A nanobody interface on a winged helix-turn-helix regulator

A single tyrosine, able both to stack and to hydrogen-bond, stands among the charged and nonpolar residues of a largely helical site on a winged helix-turn-helix transcriptional regulator from Pseudomonadota. This protein is the target, and the binder is a nanobody. Every structure and outcome described here is computed, and none rests on a binding measurement.

The target sequence is: MKSEQALETCLCMDLRAAAHRLTQLYDEAMAASGVSVTQFSQLHKLLTMDNPNLKDLAEVTGLDRSTLGRNIRVLEKKGLVTMQVGEDARSKNIQVTAKGKTVFKEAAPHWYAVQANLKDRIGEQGRNQLNHLLGELIGAAS

The starting nanobody is: QVQLVESGGGLVQVGGSLRLSCVVSGSKITNPDMGWYRQAPGKRREMVADIGFIDYINYAGSVKGRFTISRDNAKKTSYLQMNNVKPEDTGVYYCRLRIFLDYWGQGTQVTVSS

Predicted complex (target, then binder):
Amino acid sequence: MKSEQALETCLCMDLRAAAHRLTQLYDEAMAASGVSVTQFSQLHKLLTMDNPNLKDLAEVTGLDRSTLGRNIRVLEKKGLVTMQVGEDARSKNIQVTAKGKTVFKEAAPHWYAVQANLKDRIGEQGRNQLNHLLGELIGAAS
Amino acid sequence: QVQLVESGGGLVQVGGSLRLSCVVSGSKITNPDMGWYRQAPGKRREMVADIGFIDYINYAGSVKGRFTISRDNAKKTSYLQMNNVKPEDTGVYYCRLRIFLDYWGQGTQVTVSS
């Protein structure tokens, strides 16, 4: 065995590859609903919040405001969200439209189906361990 | 910052009922996807009930038909109604909120006595 000479794979690149492949899986499952898994996740977070602006969304997503702004503009062009001037004149509140709620509701069962399939594949204990390890890695990068 | 506070734990007799509450504070969250987990001594934390997108609800098999998860968005609160409790329901009950990271409360002890 050549364990001493084997190159260790890069954790960052391994996680990105896994995330890329999982993104494709979710996107394929939700294609008929007209949203990507990223767009679905953004709609979900907006629906869980009271009159959120980009700052509020950045706090809960971990994404910078420029990235979120571009993502929200895509949702706006699709008619899934609208932006309105909030109580702070420098910020705009983001509202999910009736169309956005309908799309989210249509996509949700497909998202849950992928979640269930993946949980069956890796098991309940595997799912718990993965969550723990991801939390550790996120904490170390903070 | 997000904080979760559980309450309603305590001592309950076999066959009895108990209602746990979890209040979310420190954010604009009004319709939280919440879960309840429990940990018995010497065991790993396990899912008990989860209420997610558009009220998708899931229960552990061991509590199905006995426990009910619900939420009150106006109060930013999730509830776990525990009916017909059994000795194996004893443990520390945690609420969970998942947005970007998992947020957990400190836990509330439930002890089922015979």

Numbering is sequential along each chain and follows no antibody scheme. Each step substitutes residues in the incumbent, the best binder so far. The first incumbent is the starting nanobody, which has no reliably modelled position on the target.

The first step pairs D33F in CDR1 with I99V in CDR3, and this binder is predicted to bind less avidly than the incumbent. An acid becomes aromatic and an aliphatic side chain shortens, but neither design docks convincingly, so contacts cannot explain the decline.

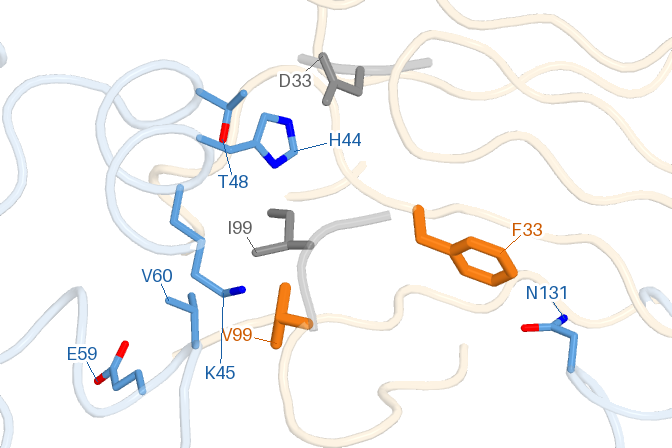
D33F and I99V near target H44, K45 and V60, with old side chains gray, new ones orange and target residues blue. Only one of the repeated predictions is pictured each time, with dashes for its possible hydrogen bonds; the text goes by what most predictions agree on, which may be fewer bonds.

Where N31T is made in CDR1, predicted affinity is roughly preserved. One small polar residue replaces another, the placement remains uncertain, and the incumbent stays.

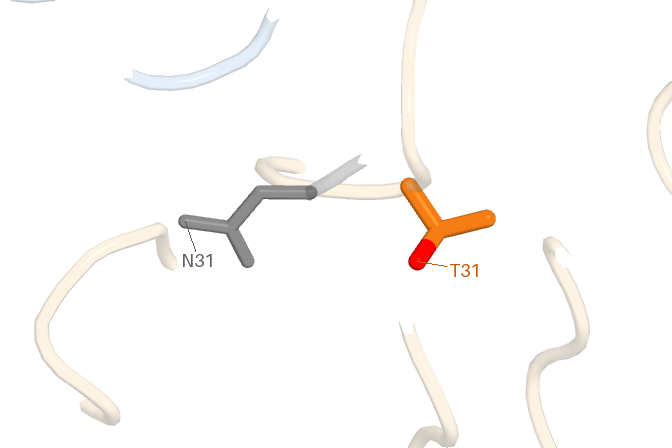
N31T, with the old binder laid onto the new pose and no target residue close enough to draw.

Modelled binding with I99D worsens. The substitution puts a charge at a hydrophobic CDR3 position, but without a dependable pose the cause is unclear.

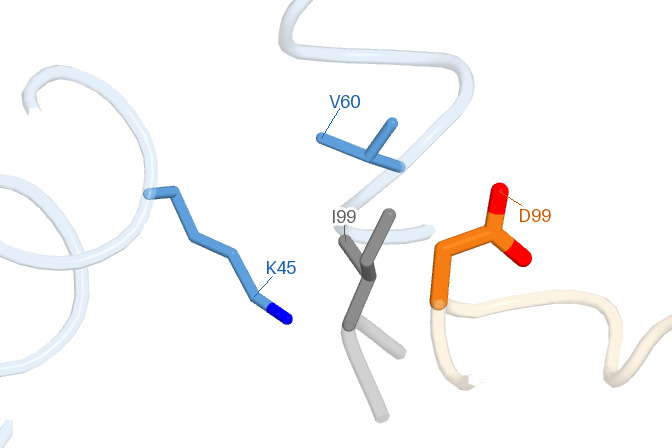
I99D beside target K45 and V60.

The binder with N58D in CDR2 is expected to bind far more avidly than the incumbent. A well-defined complex now appears, in which D58 forms salt bridges with target K119 and R127. Aspartate is nearly the size of asparagine, so its negative charge is probably what anchors the binder against these basic residues. This design becomes the incumbent.

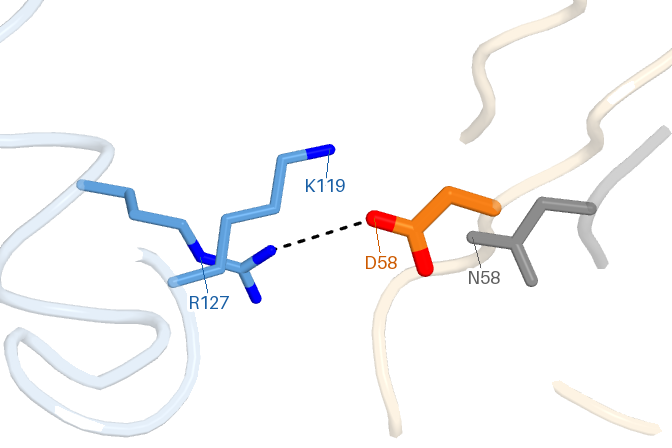
N58D with target K119 and R127.

Where T30E and I99F are made together, computed affinity falls steeply. Binder E30 keeps the threonine's backbone hydrogen bond to target T48, but brings a like charge up to target D50. Binder F99 touches target M49 as well as the V60 that isoleucine reached. Elsewhere, framework residues R44 and M47 lose their hydrogen bonds to target H132 and N128, respectively. Repulsion and added bulk are both plausible causes, and this step cannot separate them.

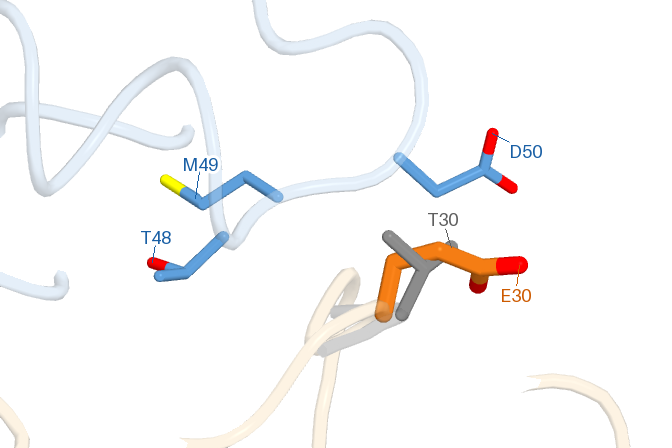
T30E beside target T48, M49 and D50.

Predicted binding with I29V in CDR1 and I99L worsens greatly. Binder V29 rests against target T48, which isoleucine only grazed, and L99 retains the contact with target V60. However, binder T30 leaves target D50 and binder R44 leaves target H132, while F100 gains target I138. These conservative substitutions seem to shift the wider interface, although neither can be blamed individually.

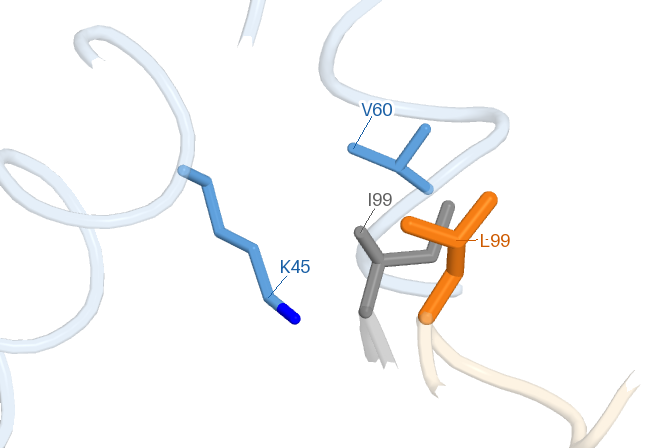
I99L with target K45 and V60.

A binder carrying D58P and Y59W in CDR2 is predicted to bind far less avidly than the incumbent. The complex loses its definition. Proline cannot form the salt bridges to target K119 and R127, and it constrains the backbone, whereas binder Y59 only brushed target E124. Losing the acid is the likelier cause, but the larger tryptophan may contribute.

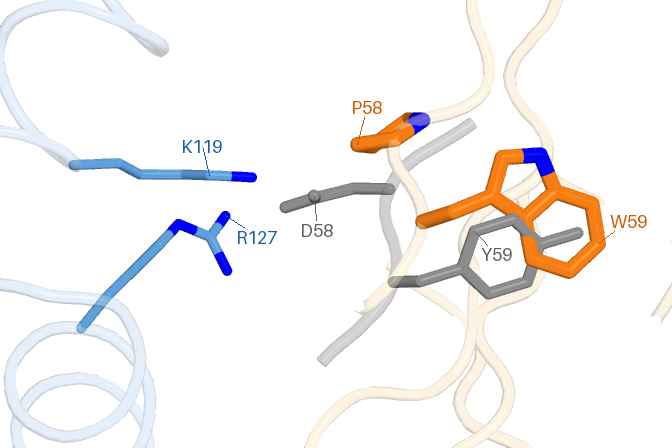
D58P and Y59W near target K119 and R127.

Where T30K is made, expected affinity is essentially unchanged. The lysine keeps the backbone hydrogen bond to target T48 and the contact with D50, and it also reaches M49. No salt bridge to D50 appears, which may explain why the positive charge earns so little. The incumbent is retained.

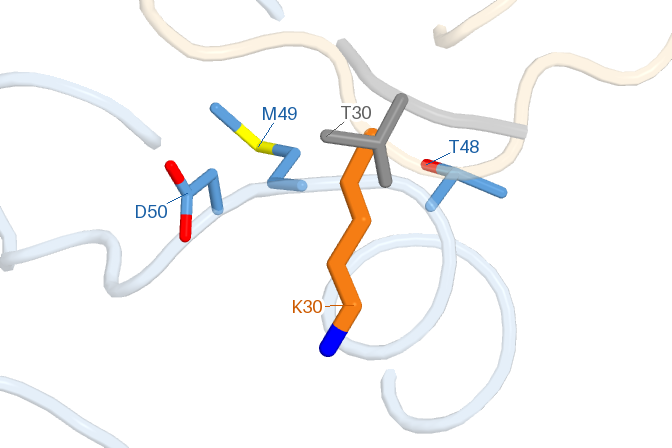
T30K beside target T48, M49 and D50.

Computed binding with G52Y in CDR2 worsens drastically. The glycine lies in glancing contact with target Y112, and with tyrosine in its place no credible pose remains. There may be no room for a ring here, or the loop may depend on glycine's backbone freedom.

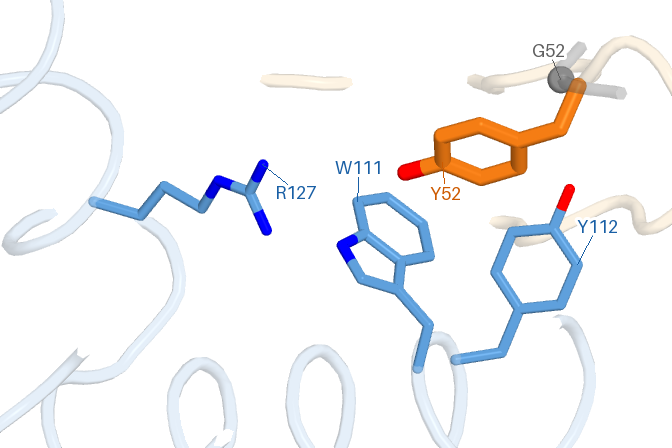
G52Y near target W111, Y112 and R127.

With N31L, the binder should bind much less avidly than the incumbent, according to the prediction. The asparagine hydrogen-bonds to the backbone of target L47, whereas leucine, similar in size but nonpolar, finds no stable partner. Binder D58 also loses its salt bridge to target R127, which now lies near the like-charged R96 and R98 of the binder, and binder R44 leaves target H132. The asparagine therefore appears to help keep the whole interface in register.

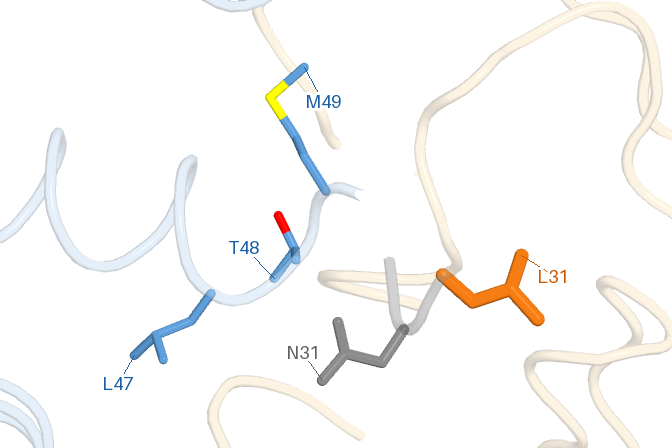
N31L beside target L47, T48 and M49.

Where I29A and Y59I are combined, modelled affinity drops sharply. Binder A29 skims target T48 and M49 just as isoleucine did, and I59 loses the tyrosine's faint contact with target E124. Some packing is gained elsewhere, but the framework hydrogen bonds to target H132 and N128 disappear. The direct changes seem too small to explain the result, so the original residues may serve mainly to support the binder's own shape.

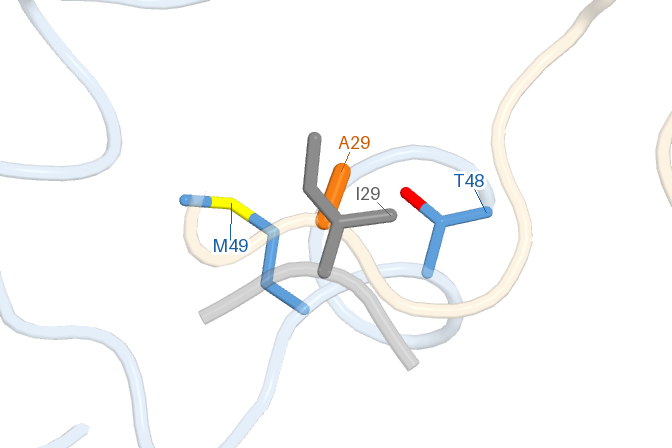
I29A near target T48 and M49.

Predicted binding with T30K and the CDR3 substitution R98K improves. Binder K30 again adds target M49 to the threonine's contacts. K98 gives up the arginine's light touch on target H44 and lies near target R127, a like charge that does not explain a gain. Around them, binder F53 moves from target F40, A108 and W111 to L47, F100 meets target M49, and I99 gains a backbone hydrogen bond to target K45. Since T30K alone was neutral, the benefit probably comes from R98K or from the combination. Both are carried into the new incumbent.

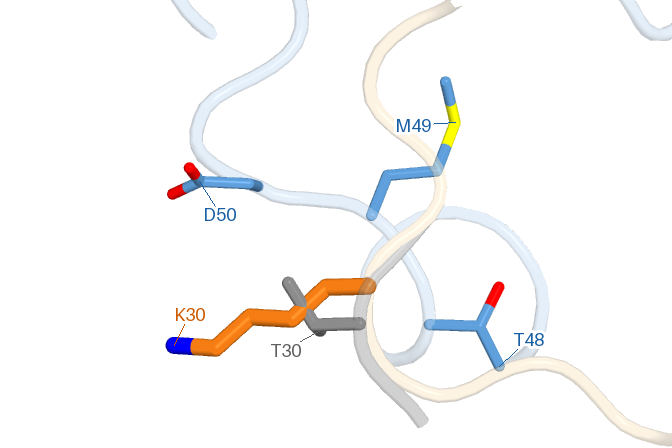
T30K with target T48, M49 and D50.

The binder with K28L in CDR1 and I54Y in CDR2 is expected to bind more avidly than the incumbent. Position 28 gives up a salt bridge to target D56 and a hydrogen bond to the backbone of target N51, but keeps its backbone bond to D50, and the leucine lies against target M49, D56 and V60. Binder I54 had no lasting contact, whereas Y54 covers target F104, K105 and A108. Binder Y56 also gains target P109, and binder N31 and F53 gain hydrogen bonds to target L47 and Y112, respectively, although I99 loses its bond to target K45. Greater nonpolar burial plausibly outweighs the lost polar contacts, but the credit cannot be divided. This design becomes the incumbent.

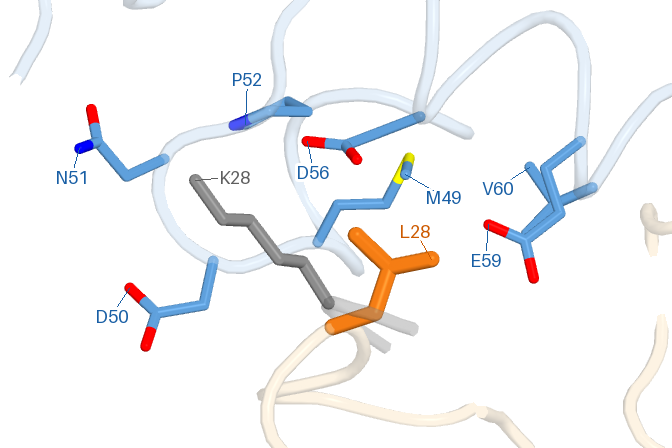
K28L among target M49, D50, N51, D56 and V60.

Where I29V and D58N are made, computed affinity slips. Binder V29 is as marginal to target T48 and M49 as isoleucine was. N58 loses the salt bridges to target K119 and R127, keeping only a faint contact with K119, and binder Y56 leaves target P109. The loss of charge is the likely cause, consistent with the earlier N58D result, although valine may share the blame. This time the pose survives with asparagine, perhaps because the interface has gained support elsewhere.

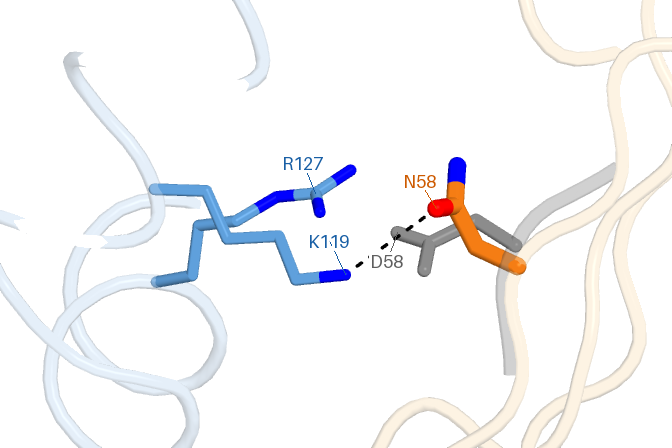
D58N with target K119 and R127.

Modelled binding with L28W and D33G, both in CDR1, worsens severely. In the incumbent, L28 fits against target M49, D56 and V60, and D33 hydrogen-bonds to target H44; the variant has no trustworthy pose. Tryptophan may overfill the leucine's space, while glycine removes the bonding side chain and may loosen the loop. Either could be responsible.

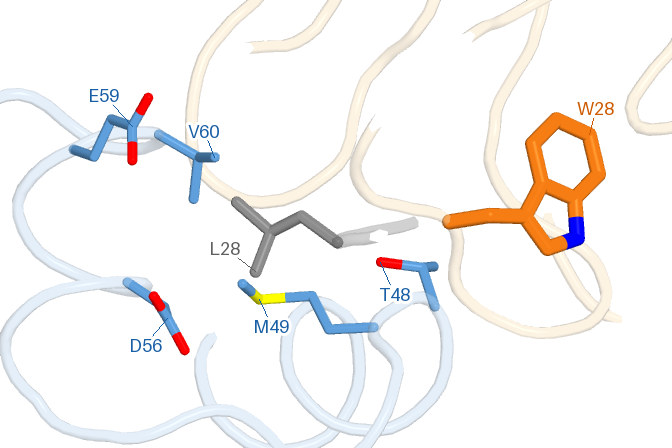
L28W, with the variant laid onto the earlier design's pose, near target M49, D56 and V60.

The best design overall carries K28L, T30K, I54Y, N58D and R98K. It has a confidently modelled interface and is predicted to bind far better than the starting nanobody.

Its sequence is: QVQLVESGGGLVQVGGSLRLSCVVSGSLIKNPDMGWYRQAPGKRREMVADIGFYDYIDYAGSVKGRFTISRDNAKKTSYLQMNNVKPEDTGVYYCRLKIFLDYWGQGTQVTVSS

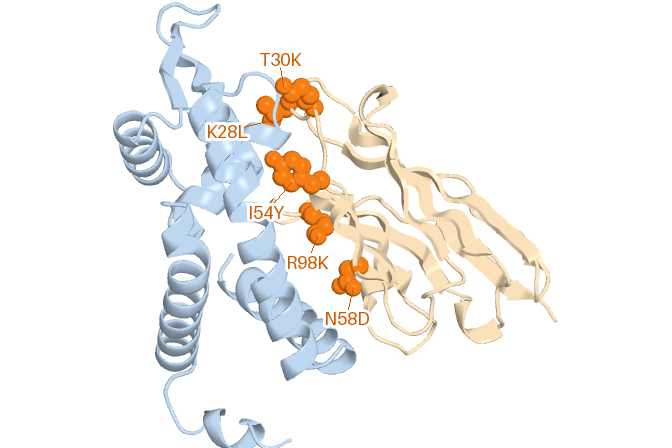
The final complex, with the target pale blue, the binder pale orange and side chains that differ from the start as orange spheres.

The predictions most clearly favor an acid at binder position 58, facing target K119 and R127. In CDR1 they favor an asparagine at 31 that bonds to the backbone of target L47, with threonine or lysine at 30 holding a backbone bond to target T48. Less directly, they support leucine at 28 against target M49 and V60, aspartate at 33 beside target H44, and lysine at 98. The binder's aromatic F53, Y54 and Y56 cover the target surface from F104 to Y112, while I99, F100 and Y103 pack around target K45 and V60. Framework contacts with target N128 and H132 also seem worth preserving, as their loss accompanies several large predicted declines.

The predictions disfavor a bulky ring at binder position 52, leucine at 31 and loss of the charge at 58. On the weaker evidence of paired substitutions, they also discourage an acid at 30 next to target D50, tryptophan at 28, and changes to binder I29 or Y59. No replacement tried for binder I99 belongs to an improved design.